# A minibinder on the helical face of a chorismate mutase

The surface this binder covers, on a chorismate mutase family protein from the Terrabacteria group, is mostly helical. One helix presents a stripe of acidic side chains. Beside it lie a hydrophobic patch, a methionine-bearing loop and several basic residues.

Target sequence: MPVGNTAPLEALRGELDRIDEQLLDIIRRRIECCVRIADHKRENGVPMMQPHRIGIVQQRAAEYGAAHHVDRDFLRRLYEVIIEETCRVEDLVIAGDIAFPATGGGSIPE

Starting binder, 65 residues: SRELEMARRQLIRRHFLKFFREYGSAGMSDEEFERLMRRFIAYMRREFGVVFSLEELEDITANFN

In silico complex, binder last:
């Protein structure tokens, strides 16, 4: 009696799981990098108003999508979520509620 | 409270990023960007009753990368 072979599907699922692990790790590393950049700006008096950075990151994501067959609007929205979360984490680090490896210590609220 | 202030900042950031996607561009001059920010402030007051200054918006968006 033949039994369906799901090995090719399970192999593809395994590949996807590994890709997802890499994606999660890259997101974590991006957040850490952004916290270090923010600390550098604060420590060195770099002008806070850099209007080109807001558009450049989202435009680069859209250009990548056009070049690699990933929807441009999807990538713009993805970066909105990423930037929003990055700023949330930075606020928590500044308030001393969490620590990230790339930052100086914050105060812990009593 | 600090928690309420953080939540307010995050709400404004979320809306600003969507607004910038609609009306902004990487090629904006500093003057064009400040005008966009002032338009956003008026939009948030009109649509949501949220009131803040340009200085507050600059602080809230300072670490956009």
């Amino acid at each position: 009696m033949p039994v369906g072979n799901t090995a090719p599907l399970e192999a593809l699922r395994g590949e996807l799981d590994r890709i997802d692990e890499q994606l999660l790790d890259i997101i974590r590393r991006r957040i850490e990098c952004c916290v270090r950049i923010a600390d550098h700006k604060r420590e060195n008096g770099v002008p806070m108003m850099q209007p080109h950075r807001i558009g450049i990151v989202q435009q680069r994501a859209a250009e990548y999508g056009a070049a690699h067959h990933v929807d441009r609007d999807f990538l713009r929205r993805l970066y909105e979520v990423i930037i929003e979360e990055t700023c949330r984490v930075e606020d928590l680090v500044i308030a001393g509620d969490i620590a990230f490896p790339a930052t100086g210590g914050g105060s812990i609220p009593e | 409270s600090r928690e309420l202030e953080m939540a307010r900042r995050q709400l404004i950031r979320r809306h600003f990023l969507k607004f910038f996607r609609e009306y902004g561009s990487a090629g904006m001059s500093d003057e064009e960007f400040e005008r966009l920010m002032r338009r956003f402030i008026a939009y948030m007051r009109r649509e949501f009753g949220v009131v803040f200054s340009l200085e507050e918006l600059e602080d809230i968006t300072a670490n956009f990368n």

The binder's helix 1 runs along the target's Glu80, Glu84 and Asp91. Helices 2 and 3 meet the target loop from Met48 to Pro51, and the binder's tail reaches the target's Ile54 and Ile83. A script chooses substitutions in the binder, and each variant is built on and compared with the incumbent, the best design so far. All structures and effects here are model predictions, and none has been checked by experiment.

## Helix 1 and the acidic stripe

R13Y makes a far poorer predicted binder. The binder's Arg13 lies against target Cys87 and forms a salt bridge with Asp91, whereas the tyrosine variant cannot be placed with confidence. A bulky, neutral ring probably suits this acidic spot badly.

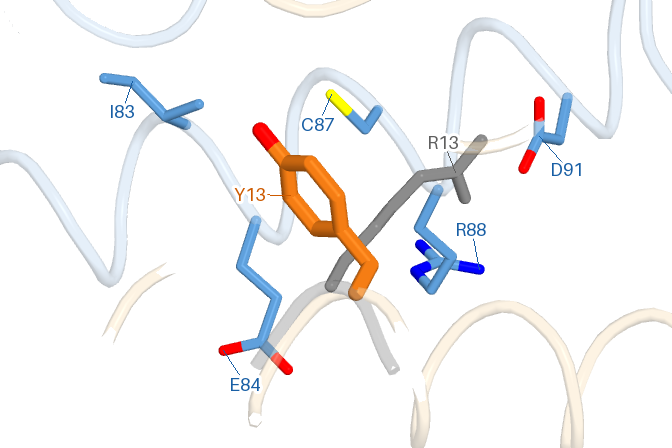
R13Y near target Cys87 and Asp91, with the old side chain gray, the new one orange and target residues blue, as in all close-ups. Dashes in these pictures mark polar contacts in a single prediction; a bond that most other predictions lack is treated as absent in the text.

With Q10M and F16Q, predicted affinity falls sharply, and no reliable pose emerges. Binder Gln10 hydrogen-bonds to the backbone of target Glu84, which methionine's side chain cannot do, while binder Phe16 only grazes target Ile54. Either change could be responsible.

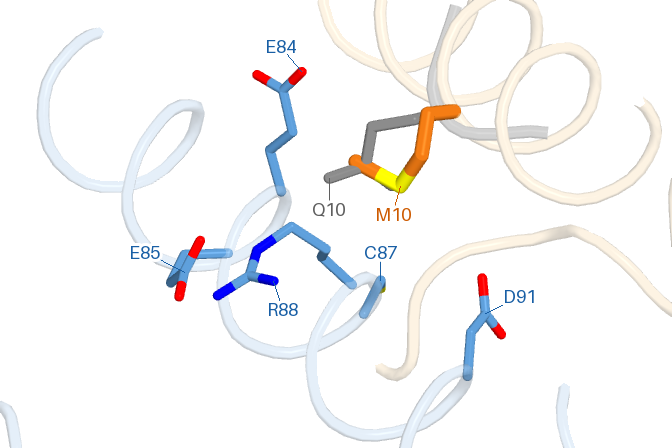
Q10M near target Glu84 and Arg88.

R2Q with F33L comes out far behind in the prediction. In the incumbent, Arg2 pairs with target Asp97, and Phe33 rests on target Met49 and Pro51. The variant gives up both a charge and an aromatic ring, and its position on the target becomes uncertain.

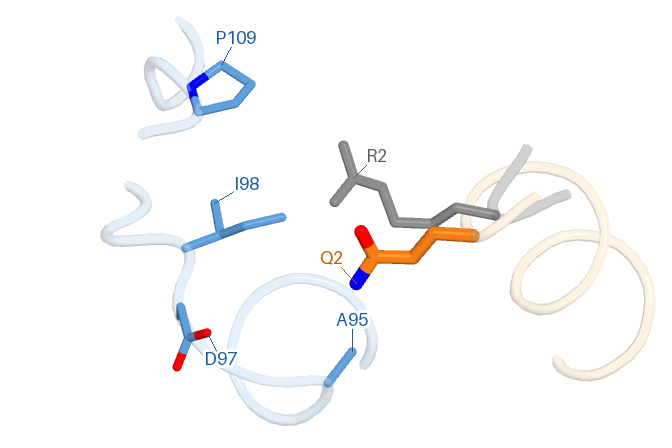
R2Q near target Ala95 and Asp97.

M6K is expected to hurt badly. Binder Met6 packs against target Asp91 and Leu92, and with lysine the model finds no convincing complex. A positive charge might seem welcome near an aspartate, but nonpolar contact with the leucine may matter more.

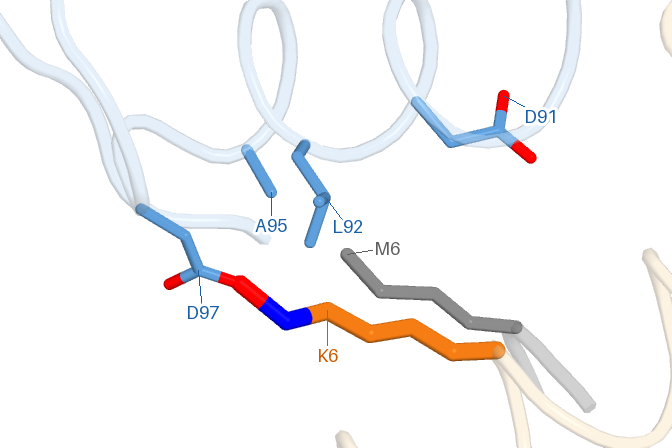
M6K near target Asp91 and Leu92.

R13T plus R21A underperforms heavily in silico, leaving the binding mode unresolved. The two binder arginines form salt bridges with target Asp91 and Glu80, respectively, and neither short, neutral replacement can do so. Their separate costs are unknown, and the starting design remains the incumbent.

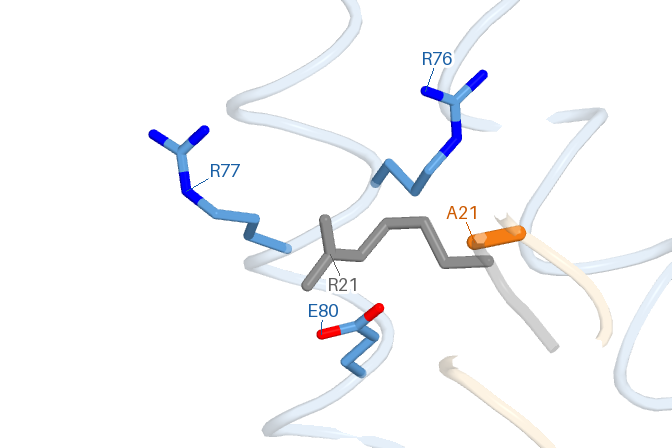
R21A near target Arg76 and Glu80.

## The tail and the basic patch

N63D is a better predicted binder. Where the binder's asparagine simply touches target Glu90, the aspartate forms a salt bridge with target Arg42. It also sits near Glu90's like charge, but the new attraction seems to outweigh that repulsion. Asp63 is carried forward.

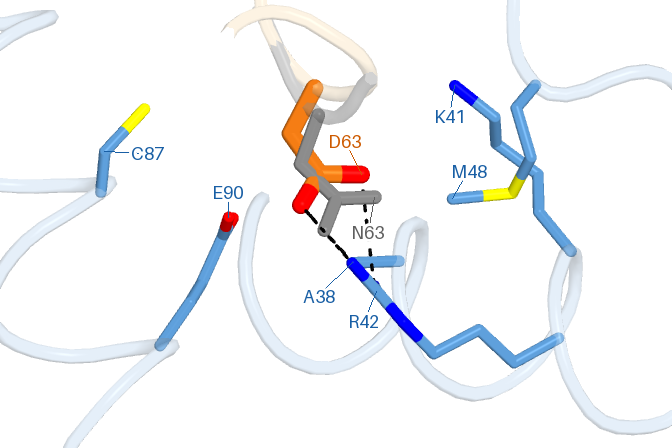
N63D near target Arg42 and Glu90.

Add A62H and N65E, and predicted affinity rises. Binder Ala62 touches only target Met48. Histidine keeps that contact, packs on Lys41 and hydrogen-bonds to the Val46 backbone, while its own backbone bonds to Lys41. Binder Asn65, which lies by target Gln50, Arg53 and Ile54, gives way to a glutamate that forms salt bridges with Lys41 and Arg53, touches Ile37 and makes a backbone hydrogen bond to Arg30.

A few packing contacts elsewhere disappear, but the tail appears better matched to its basic surroundings. The two substitutions enter the incumbent together and share the credit.

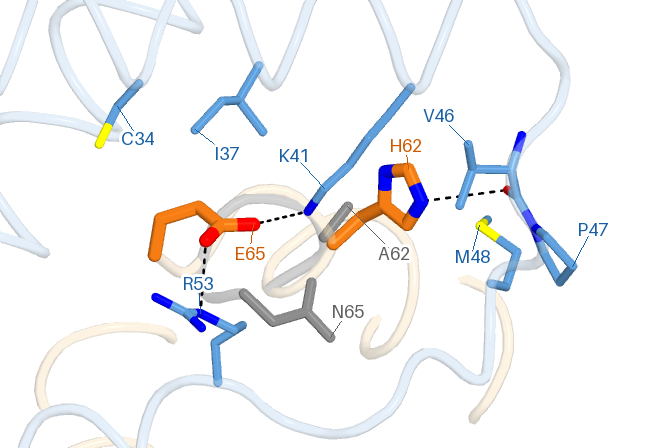
N65E and A62H near target Lys41, Met48 and Arg53, with the old binder laid onto the new pose.

E65Q comes out behind in the prediction. The binder's glutamine touches target Cys34 and Arg53 but loses the glutamate's salt bridges and the backbone bond to Arg30. Binder His62 also lets go of target Val46. In this setting the charge seems useful, and Glu65 stays.

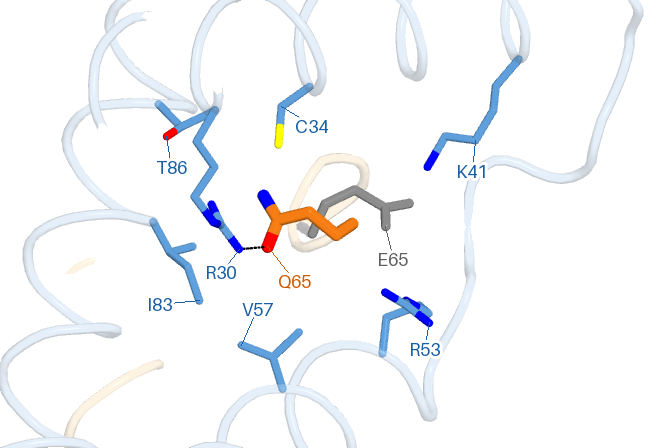
E65Q near target Cys34, Lys41 and Arg53.

Combining F33M, F64M and E65Q outperforms the incumbent in silico. Binder Phe33 by now touches only target His52, whereas methionine also reaches Gln50 and Pro51. Binder Met64 keeps phenylalanine's contacts with target Ile54 and Ile83 but gives up Cys87. Gln65 again lacks the salt bridges, yet here retains the bond to target Arg30 and packs on Cys34, Ile37 and Arg53.

Elsewhere, binder Phe16 gains contact with target Pro51, and the backbone of binder Asp30 bonds to target Gln50. Since E65Q alone is unfavorable, one or both flexible methionines presumably allow a better fit. All three substitutions are kept.

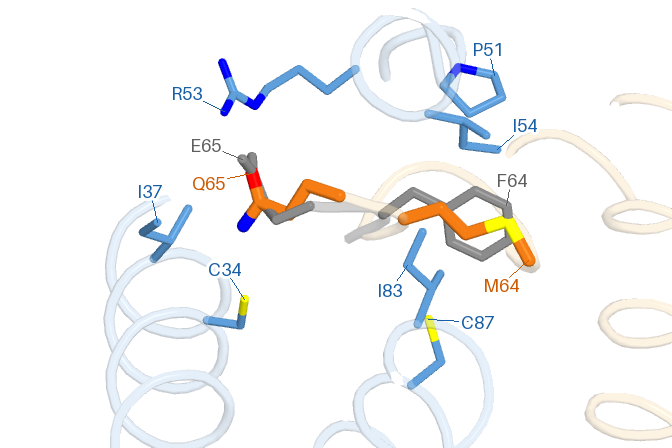
E65Q and F64M near target Cys34, Arg53, Ile54 and Ile83.

## Around the target's Ile54 and Glu80

Q10R, F16I and L17P together give a much poorer predicted binder, with no trustworthy pose. Binder Gln10 bonds to the target's Glu84 backbone, Phe16 covers target Pro51 and Ile54, and Leu17 nestles among Ile54, Glu80, Ile83 and Glu84. Proline in mid-helix is a natural suspect because it breaks backbone hydrogen bonding, though it is not tested alone.

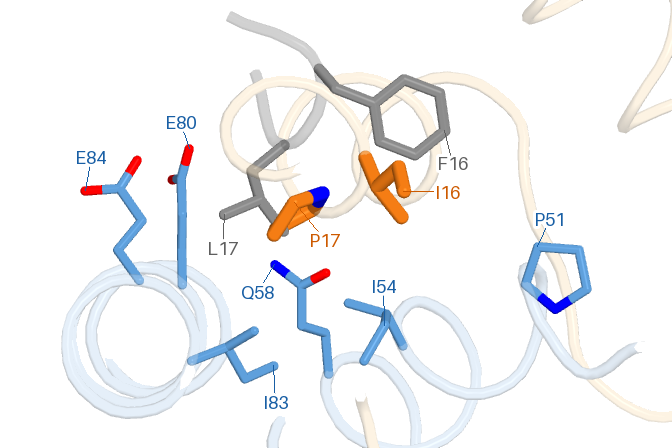
L17P and F16I near target Pro51, Ile54 and Ile83.

F20M leaves predicted affinity about level. Binder Phe20 lies on target Ile54 and Gly55, and methionine holds only the isoleucine, with small gains and losses elsewhere. The ring appears dispensable when a long, flexible hydrophobe replaces it, but without a gain the incumbent stands.

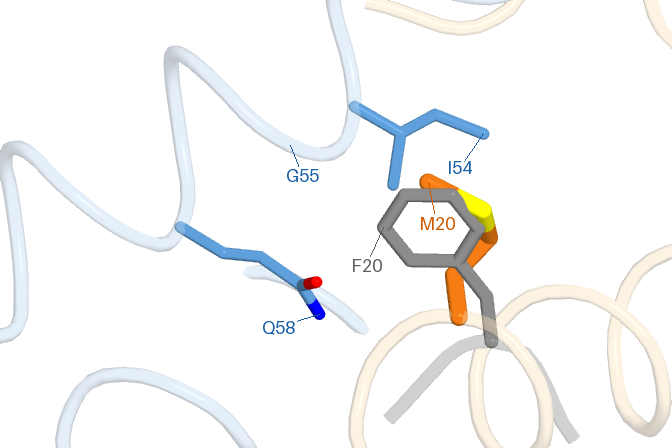
F20M near target Ile54 and Gly55.

The variant with F20I, D63E and Q65M falls far behind in the prediction. Binder Ile20 leaves the target's Ile54 and Gly55 and merely brushes Gln58. Binder Glu63 loses the aspartate's salt bridges to target Lys41 and Arg42 while staying near the repelling Glu90. Binder Met65 trades target Arg30, Cys34 and Ile37 for Lys41 and Val57. Any of these shifts could contribute.

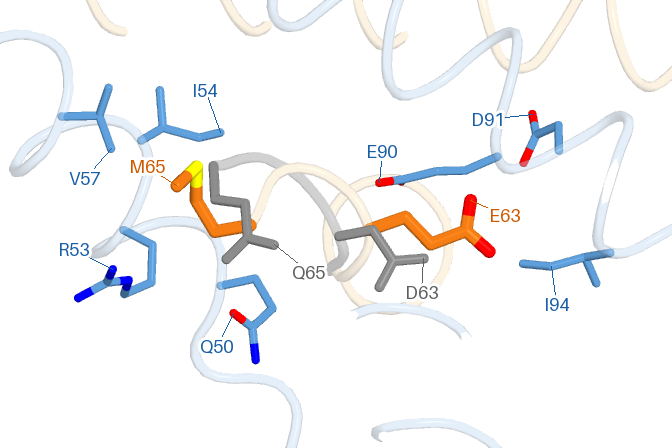
Q65M and D63E near target Arg53, Val57 and Glu90.

R21H makes little difference in silico. The binder's Arg21 forms a salt bridge with target Glu80, while histidine rests against target Arg76 instead. That bridge therefore seems to add little net benefit. The incumbent keeps its arginine.

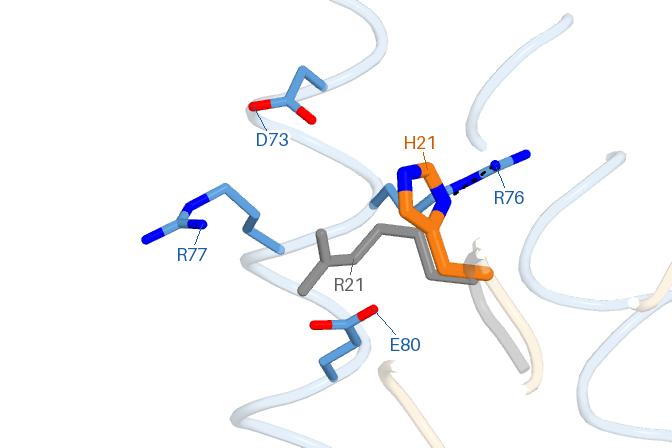
R21H near target Arg76 and Glu80.

Predicted affinity drops steeply with R21E, A26T and Q65N, and the model cannot settle on a complex. Binder position 21 now brings a negative charge toward target Glu80. Threonine adds bulk where binder Ala26 meets target Gly55 and Gln59, and asparagine shortens the Gln65 side chain that reaches target Cys34 and Ile37. Repulsion, crowding and lost reach are all plausible causes.

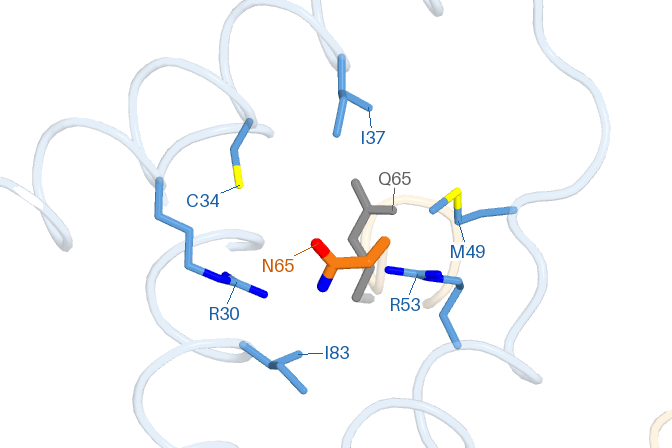
Q65N near target Cys34, Ile37 and Arg53.

R2K, R13Y and L17E are together expected to hurt severely, and the pose is again uncertain. Lysine preserves the charge that pairs with target Asp97, but tyrosine removes the one facing Asp91, a change already costly in the starting design. Glutamate at binder position 17 would also put an acid between target Glu80 and Glu84, where leucine contacts Ile54 and Ile83.

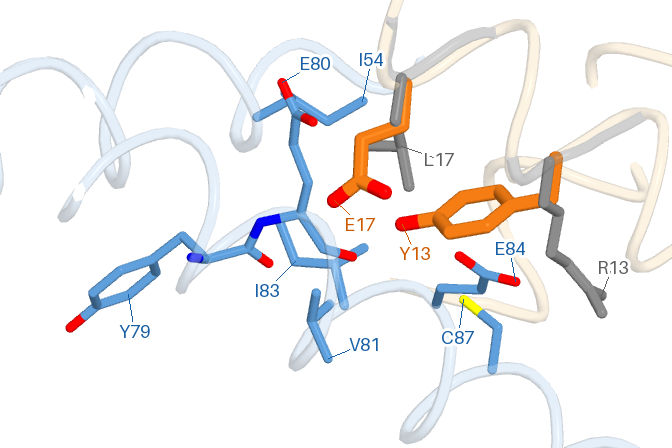
L17E and R13Y near target Glu80, Ile83, Glu84 and Cys87, with the variant laid onto the earlier design's pose.

## The Pro51 loop and the flanking contacts

R9L with R13K and M33V underperforms by a wide margin in silico. Binder Leu9 makes no consistent target contact, forfeiting arginine's salt bridge to Asp91, while Lys13 preserves its own contacts with target Cys87 and Asp91. Binder Val33 keeps target Pro51 and His52 but exchanges Gln50 for Met49. The missing charge is one likely factor, although the backbone hydrogen bonds with target Glu84 and Gln50 also vanish.

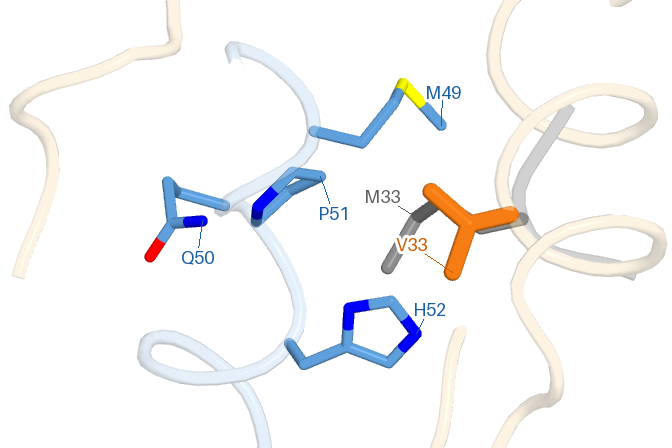
M33V near target Met49, Gln50, Pro51 and His52.

T61R is a far poorer predicted binder. The binder's small Thr61 sits against target Pro51, and the arginine variant has no dependable placement. There may be too little room beside the loop for such a long, charged side chain.

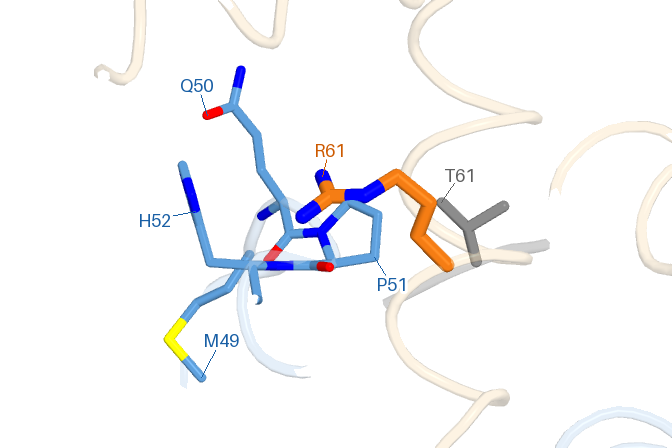
T61R near target Gln50 and Pro51, with the variant laid onto the earlier design's pose.

With R9Q, F20R and Q65R, the design trails badly in the prediction and lacks a credible pose. Binder position 9 loses the charge that pairs with target Asp91, position 20 swaps a hydrophobe on target Ile54 for a charge, and position 65 brings arginine toward target Arg30 and Arg53. Each looks like a mismatch, but their effects cannot be separated.

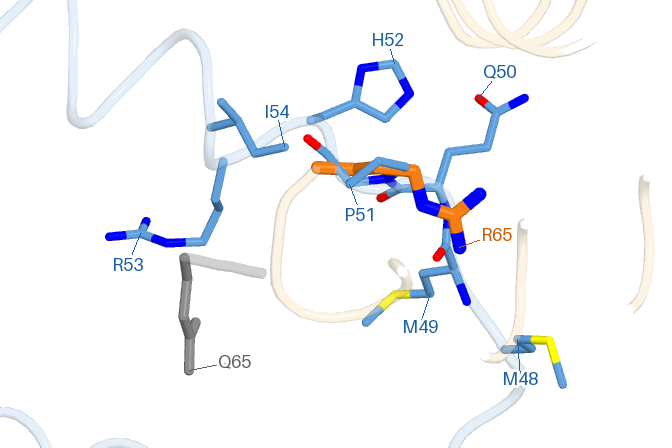
Q65R near target Gln50 and Arg53, with the variant laid onto the earlier design's pose.

F20L and R21N lower predicted affinity greatly. Binder Leu20 keeps target Ile54 but loses Gly55. Binder Asn21 replaces the salt bridge to target Glu80 with a hydrogen bond and touches Arg76, while binder Lys18 picks up a bridge to Glu80. F20M and R21H each tolerate similar losses, so the contacts do not explain this drop.

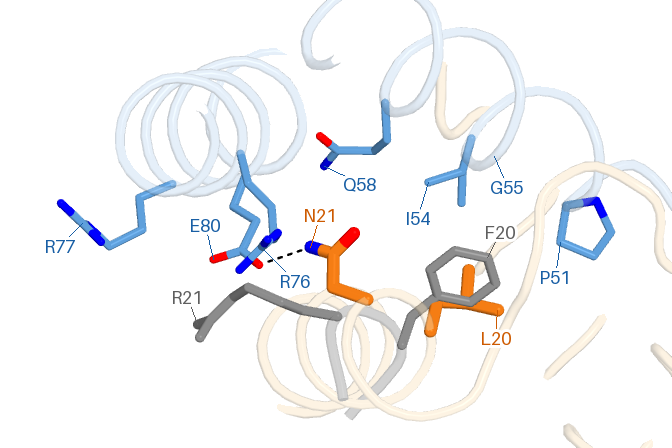
R21N and F20L near target Ile54, Gly55, Arg76 and Glu80.

## The whole interface

The best design overall carries F33M, A62H, N63D, F64M and N65Q. It is a far better predicted binder than the start, and its interface is modelled with confidence.

Final sequence: SRELEMARRQLIRRHFLKFFREYGSAGMSDEEMERLMRRFIAYMRREFGVVFSLEELEDITHDMQ

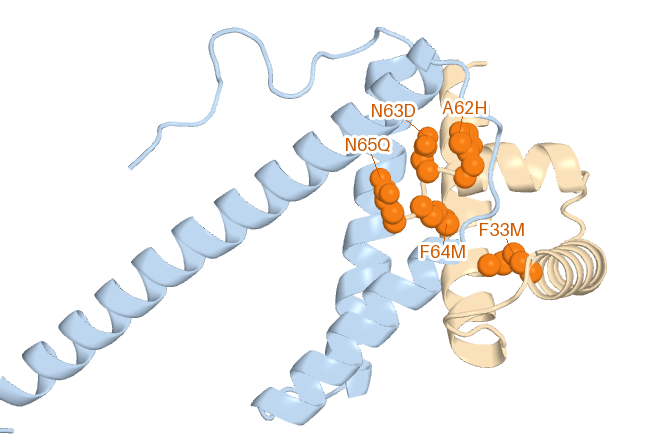
The final complex, with the target pale blue, the binder pale orange and side chains that differ from the start as orange spheres.

Along the target's acidic stripe, the predictions favor an arginine-rich helix: binder Arg9 and Arg13 at Asp91, Arg14 at Glu84 and Arg2 at Asp97, with Gln10 bonding to the Glu84 backbone. Of these, only position 13 is changed in isolation. Position 21 is more forgiving and accepts histidine.

Nonpolar side chains are favored at binder position 6, against target Leu92, and at 16, 17, 20 and 64, around target Ile54 and Ile83. Phenylalanine and methionine serve about equally at 20. At the target loop, the preferred design has Met33 and a small Thr61 against Pro51, with His62 spanning Met48 and Lys41.

At the basic patch, the predictions favor aspartate at binder position 63, facing target Lys41 and Arg42. Position 65 depends on context: glutamate is preferred with phenylalanines at 33 and 64, while glutamine works alongside the methionines.

The clearest things to avoid are lysine at binder position 6, tyrosine at 13 and arginine at 61. Combined variants also argue, less firmly, against proline within helix 1, acids facing the acidic stripe and a positive charge at the tip of the tail.